Designing a minibinder against a Synechococcus cyclic nucleotide-binding domain-containing protein

Target sequence: MSQSTPELSTIAALSGSRPTRHVKAGDIIFQPGDHGDVLYGVVSGTIALTWGSELSETVGPGGCFGVGALVDPEHRRFGTATAISDAELLEMDRPEFLFAVQELPMFGLEMLHDLECRLQELKRSVAER

Starting binder sequence: SMSLEEILEVLERVADSGSKNALYQALDAANILRFFMEELGADPEILERIDAIKERIKERLEAMQ

Predicted complex (target, then binder):
């Protein structure tokens, strides 16, 4: 859904009306233990989320990352986010995130779909091959 | 496409047998799932099950320190 048609995503729609931030390939956006007060939406480029050295996920245009810190009771980052390519990101703090979930129903559905994809990868990791 | 039950079973399996890094990945996912299930008005039993998963993960992470 959102990952297969990024131009139709809520992130793409929001990028036309919000400031964006450019990062370069190799930039570390956050690391484990960091306090997190924003999530990131990918407007262009690709971000890697890594959990140690062996677990990785990628986030492309239309996807979000860093959401966990906004909903974690202690607002902590548990993984590393690194730009794989030059990327353009938008940021949303917790009030903006909550408003978007409430007022833009497709946003929540896009995020749940992304979460399902992550869980399929996690399922594979514990089932071994 | 996974059902909610399948999602919870995966998280429970990771909580019981996952590596340290898989536990962090699962805790992040469980926090996000918990938020959306509450926003969607899920039964309290679903929220309690997610909370139990999170507690199990935290217990294992603490034991691995």
């Amino acid at each position: 859904m959102s990952q297969s048609t990024p131009e139709l995503s809520t992130i793409a729609a929001l990028s036309g009306s919000r400031p964006t931030r450019h990062v370069k390939a190799g930039d570390i956006i956050f690391q484990p233990g960091d306090h997190g007060d924003v999530l990131y939406g990918v407007v262009s480029g690709t971000i890697a989320l890594t959990w140690g050295s062996e677990l990785s996920e990628t986030v492309g245009p239309g996807g979000c990352f860093g959401v966990g810190a906004l909903v974690d009771p202690e607002h902590r980052r548990f993984g590393t986010a690194t730009a794989i390519s030059d990327a353009e990101l938008l940021e949303m703090d917790r009030p903006e995130f909550l408003f978007a979930v409430q007022e833009l129903p497709m946003f929540g559905l896009e995020m749940l779909h992304d979460l399902e994809c992550r869980l399929q990868e996690l399922k594979r990791s514990v089932a071994e091959r | 496409s996974m059902s909610l039950e399948e999602i919870l079973e995966v998280l429970e399996r990771v909580a019981d047998s996952g590596s340290k890094n898989a536990l962090y990945q699962a805790l992040d996912a469980a926090n996000i799932l918990r938020f959306f299930m509450e926003e969607l008005g899920a039964d309290p039993e679903i929220l309690e099950r997610i909370d139990a998963i999170k507690e199990r993960i935290k217990e294992r992470l603490e034991a691995m320190q």

All structures and changes in binding described here were computed, not measured.

1. The first mutant combined D28S and L40V. Binder Asp28 had rested against target Trp51 and formed a salt bridge with Arg118, while Leu40 grazed target Leu112. Predicted affinity was lower, so the starting binder remained the working design. Ser28 kept the Trp51 contact without the bridge, and Val40 made no steady contact. Shortening either side chain may have cost some fit.

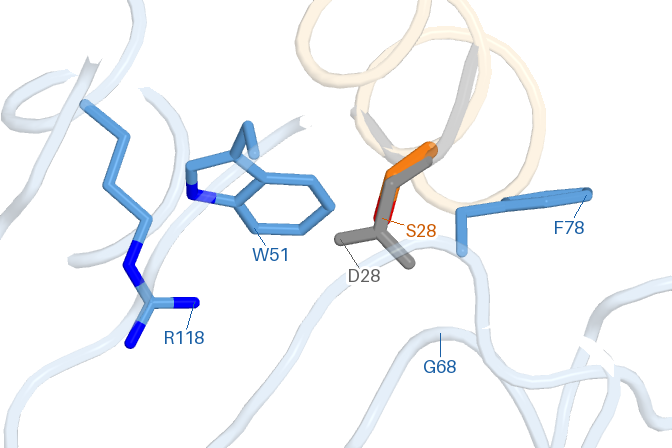
D28S beside target Trp51 and Arg118, with the old side chain gray, the new one orange and target residues blue. Only one of the repeated predictions is pictured each time, with dashes for its possible hydrogen bonds; the discussion ignores those that don't recur across predictions.

2. D28G changed the same aspartate, and L33V replaced a leucine lying against target Leu115. The pair came out far behind in the prediction. Gly28 had no steady contact, Val33 hardly reached Leu115, and binder Tyr24 and Asn31 lost packing against target Phe78 and Asp72. Both replacements remove bulk and suit a helix less well, which probably loosened this region.

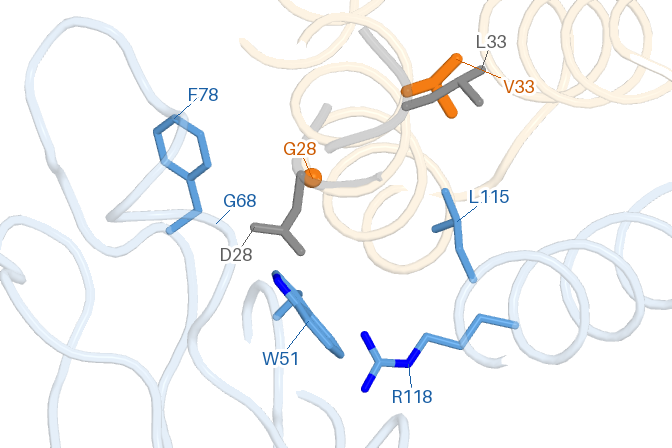
D28G and L33V near target Trp51, Leu115 and Arg118.

3. Next came V10Q and N21M. Binder Val10 had touched target Lys123, and Asn21 had hydrogen-bonded to target Glu54 and the Trp51 backbone. Predicted affinity was much lower. Gln10 and Met21 kept the packing, but the hydrogen bonds vanished and several other binder contacts loosened. The target's strand probably needs a polar partner here, which methionine cannot supply.

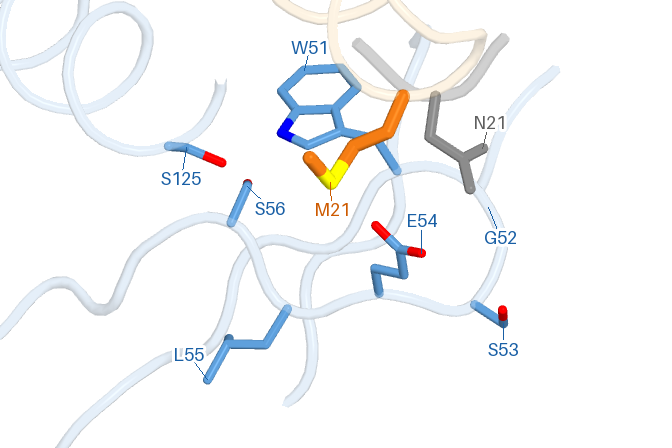
N21M beside target Trp51 and Glu54.

4. N21T revisited that asparagine, alongside R13E, where the arginine lay against target Val126. Predicted affinity was about the same, and the working design stood. Glu13 still touched Val126, while Thr21 lost Glu54 but kept the hydrogen bond to the Trp51 backbone. That backbone bond may therefore be the more important one.

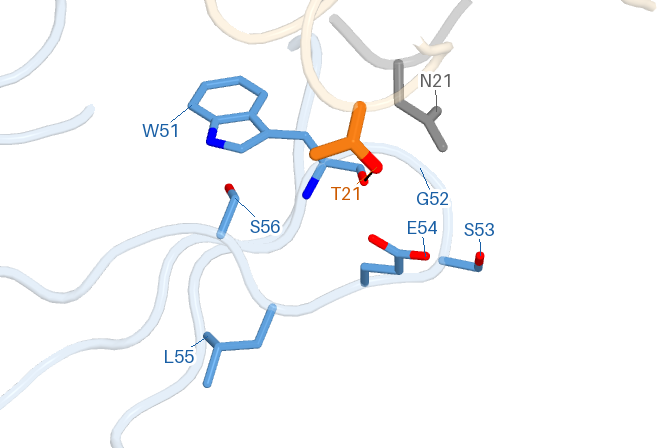
N21T near target Trp51 and Glu54.

5. This mutant carried V14A and F36W. Binder Val14 had contacted target Leu122 and Val126, and Phe36 sat among target Val101, Gly108, Met111 and Leu112. It came out roughly level in the prediction and was not kept. Ala14 retained only Leu122, while Trp36 had the same neighbors as phenylalanine. This hydrophobic patch seemed to accept the larger ring without rewarding it.

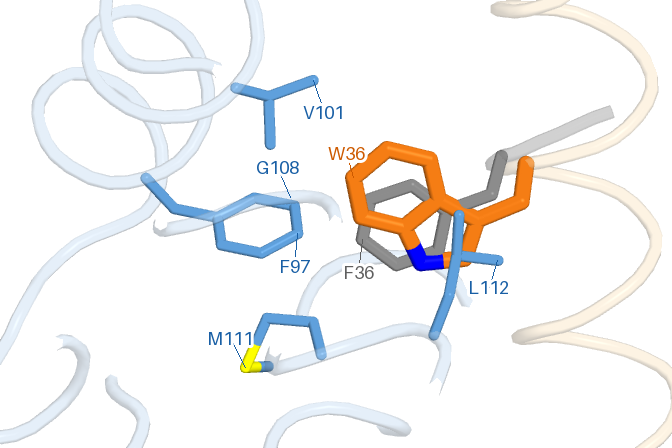
F36W among target Val101, Gly108, Met111 and Leu112.

6. D28Y replaced the binder's partner for target Trp51 and Arg118, and F35Y altered a ring nestled against target Val71, Phe97, Leu98 and Val101. The combination was expected to reduce affinity greatly. No reliable bound arrangement emerged, so the new contacts are unknown. Crowding at position 28 or a hydroxyl among hydrophobic residues could be responsible.

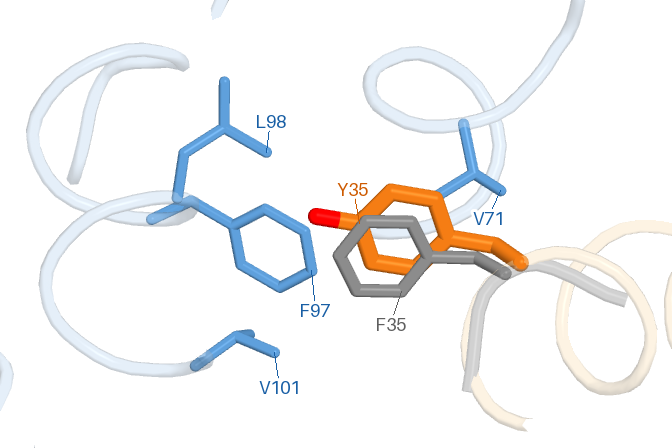
F35Y with target Val71, Phe97, Leu98 and Val101.

7. A22D replaced an alanine that brushed target Leu55 and Leu122, while D28N removed the charge facing target Arg118. Predicted affinity was higher, and this mutant became the working design. Asp22 formed a salt bridge with target Arg129, and Asn28 kept Trp51 but lost the Arg118 bridge. Binder Ala29 and Ile32 also gained contacts with target Leu119 and Val71. The new charge pair may have helped, and asparagine may preserve a fit that the earlier replacements at position 28 did not.

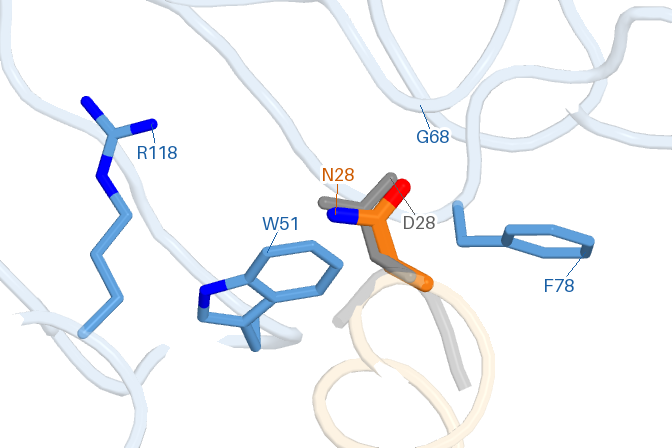
D28N beside target Trp51 and Arg118.

8. I7N and A26V followed. Binder Ile7 had leaned on target Leu119, and Ala26 only skimmed Leu122. Predicted affinity hardly changed, and neither replacement was retained. Asn7 and Val26 made much the same contacts, while Leu119 gained binder Met2 as a partner and lost Ala29. Position 7 apparently tolerated a polar side chain.

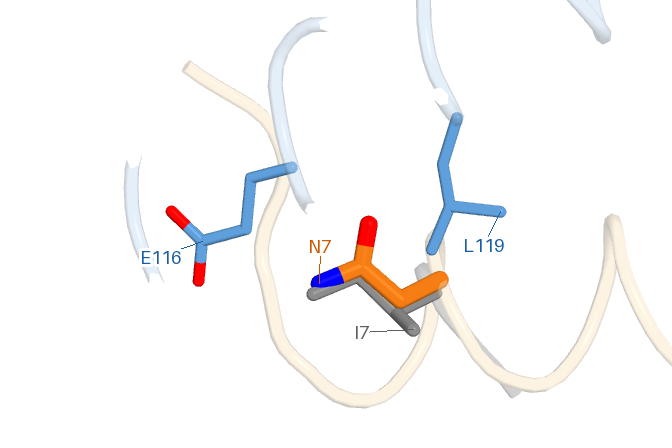
I7N near target Glu116 and Leu119.

9. A29F enlarged a residue touching target Leu119, and N31D replaced one hydrogen-bonded to target Asp72. This mutant fell far behind in the prediction. Phe29 added contact with target Leu115, but Asp31 lost Asp72, and binder Ile32 lost target Val71. Exchanging a hydrogen-bond donor for a negative charge near an aspartate was a likely cause, though the rigid ring may also have fitted poorly.

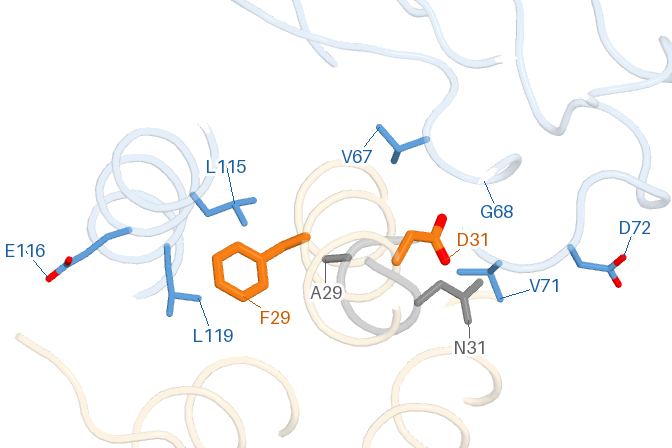
A29F and N31D near target Asp72, Leu115 and Leu119.

10. I7L changed the isoleucine against target Leu119, and S17V changed a serine with no steady target contact. Together they were expected to enhance affinity, and both entered the working design. Leu7 reached target Glu116 as well as Leu119, while Val17 lightly touched Val126. Either could have improved the fit along this target helix.

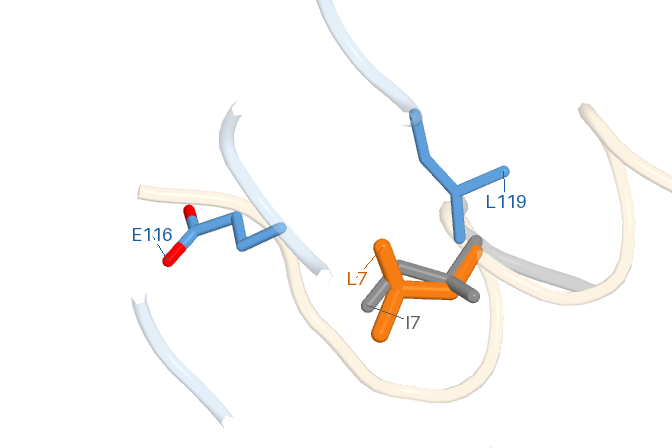
I7L beside target Glu116 and Leu119.

11. A26Q and E39A altered binder residues that only grazed target Leu122 and Gln102, respectively. Predicted affinity dropped sharply. Gln26 and Ala39 remained marginal, but binder Asp22, Tyr24 and Asn31 lost packing against target Val126, Trp51 and Asp72. The binder helix may have shifted, although the local contacts do not explain why.

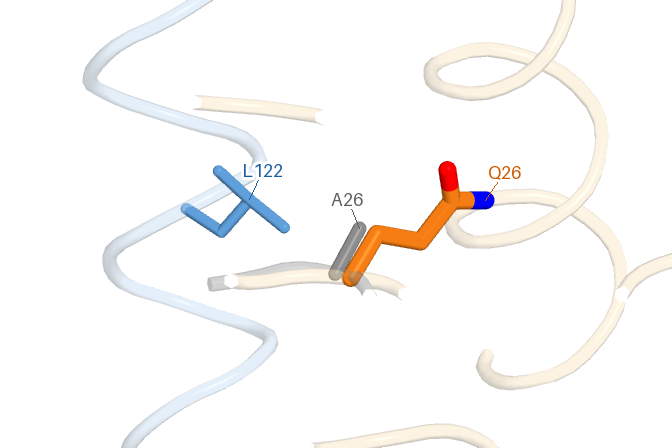
A26Q near target Leu122.

12. The next pair was S1N and L27R. Binder Ser1 had brushed target Glu116, and Leu27 lay against target Phe78. The mutant came out behind in the prediction. Asn1 stayed peripheral and Arg27 still touched Phe78, but binder Asn21 lost its hydrogen bond to the Trp51 backbone. That loss, or a charged group beside the aromatic ring, may have outweighed small gains elsewhere.

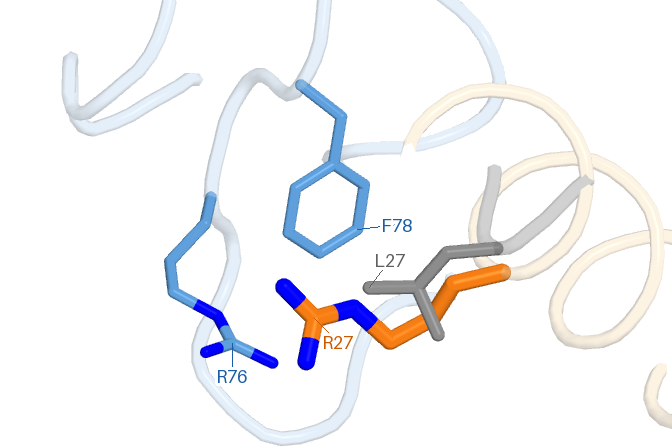
L27R near target Arg76 and Phe78.

13. E39R and K54E reversed charges on binder residues that skimmed target Gln102 and Pro73, respectively. They were expected to reduce affinity. Binder Glu54 made no steady contact, while Arg39 lay close to target Arg94. Repulsion between these arginines was a plausible contributor.

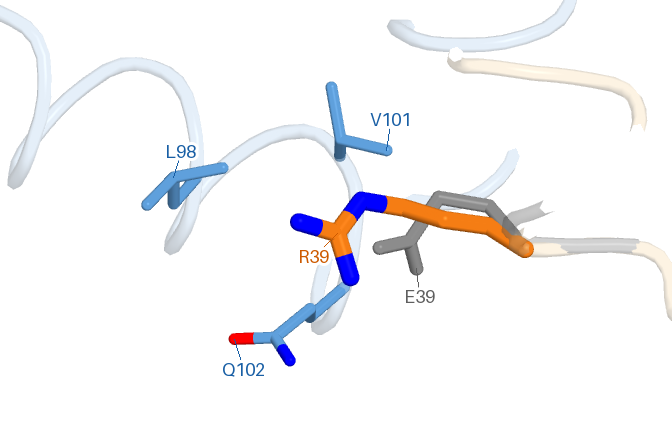
E39R near target Leu98, Val101 and Gln102.

14. L7M replaced the leucine against target Glu116 and Leu119, and A26F the alanine at the edge of target Leu122. Predicted affinity was lower. Met7 kept its partners and Phe26 settled against Leu119 and Leu122, but binder Val14 and Asp22 both lost Leu122. The ring may have displaced useful contacts in making its own.

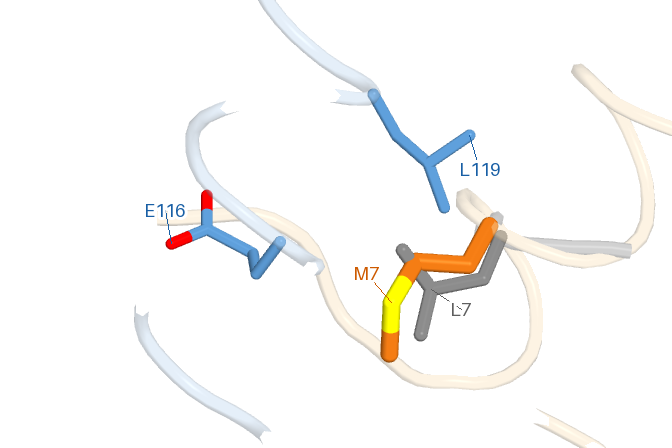
L7M beside target Glu116 and Leu119.

15. S1G and M2D changed the binder's amino terminus. Ser1 had grazed target Glu116, while Met2 made a backbone hydrogen bond to it and rested against both it and Gln120. The prediction put this mutant behind. Gly1 had no steady contact, and Asp2 lost methionine's interactions while bringing a negative charge near Glu116, probably an unfavorable exchange.

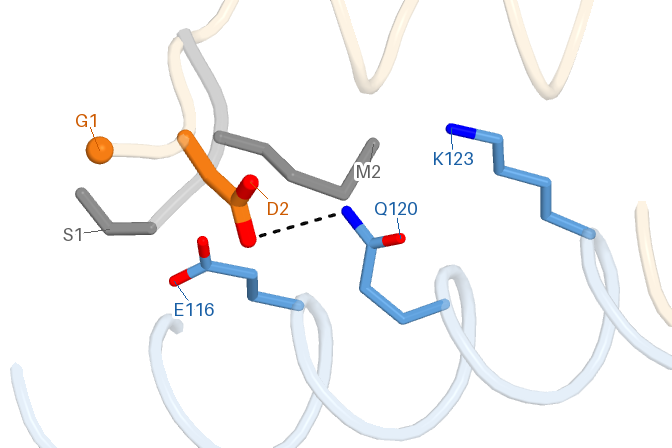
S1G and M2D near target Glu116 and Gln120.

16. V14A returned, now with A29L. Binder Val14 had touched target Leu122, and Ala29 target Leu119. The pair came out ahead in the prediction and became the working design. Ala14 kept Leu122, while Leu29 spread across target Leu115, Arg118, Leu119 and Leu122. Binder Asp22 also gained a hydrogen bond to target Ser125. Leucine probably filled spare hydrophobic space, though the smaller Ala14 may have helped it settle.

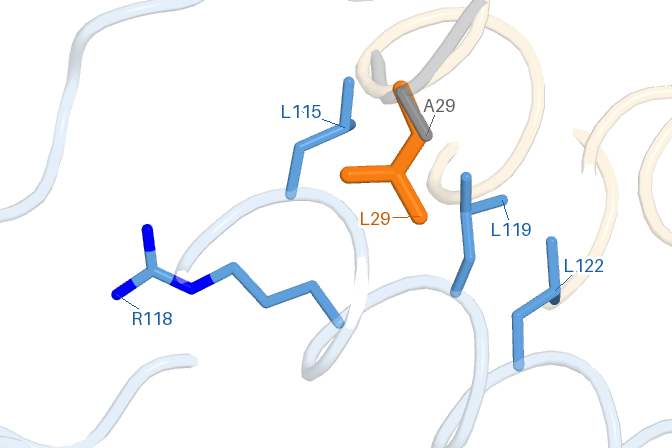
A29L among target Leu115, Arg118, Leu119 and Leu122.

17. N28D and N31E replaced the asparagines contacting target Trp51 and Asp72, respectively. Predicted affinity was far lower. Asp28 regained the salt bridge with target Arg118 but sat near Glu57, Glu31 lost Asp72, and binder Asn21 lost Trp51. As with N31D, an acid at position 31 appeared poorly suited, although neither replacement was tested alone.

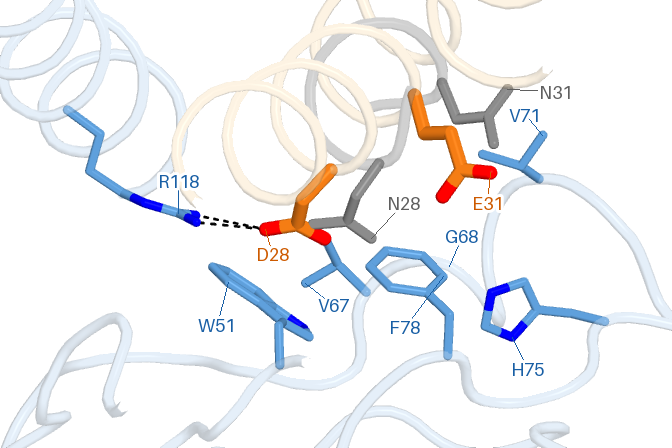
N28D and N31E near target Trp51, Val71 and Arg118.

The best design was mutant 16, carrying I7L, V14A, S17V, A22D, D28N and A29L. Its interface was confidently modelled, and its predicted affinity was far higher than the starting binder's.

Final binder sequence: SMSLEELLEVLERAADVGSKNDLYQALNLANILRFFMEELGADPEILERIDAIKERIKERLEAMQ

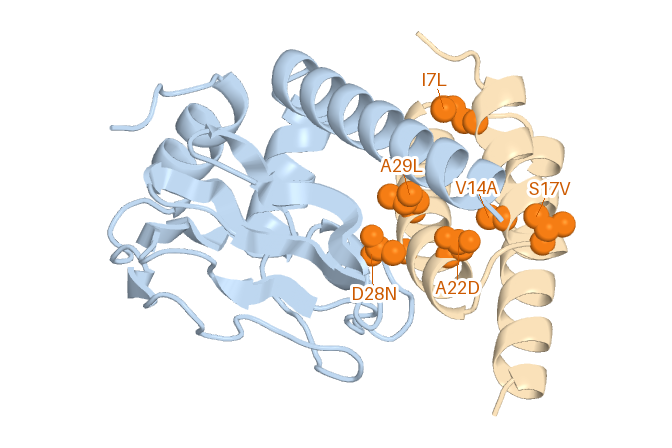
The final complex, with the target pale blue, the binder pale orange and side chains that differ from the start shown as orange spheres.

The predictions favor a hydrophobic binder surface with carefully placed polar groups. Leucines at binder positions 7, 11, 29 and 33 covered the target helix bearing Leu115, Leu119 and Leu122. Binder Ile32, Phe35 and Phe36 covered the neighboring patch around target Val71, Phe97, Val101 and Leu112, while binder Tyr24 and Leu27 met target Phe78.

Among polar positions, the predictions favor a small hydrogen-bonding residue at binder position 21 for the target's Trp51 backbone, aspartate at 22 for Arg129, and asparagines at 28 and 31 for Trp51 and Asp72. They argue against acids at binder positions 2 and 31, arginine at 27 and 39, large side chains at 26, and glycine or tyrosine at 28. Because replacements came in pairs, each of these preferences remains an inference.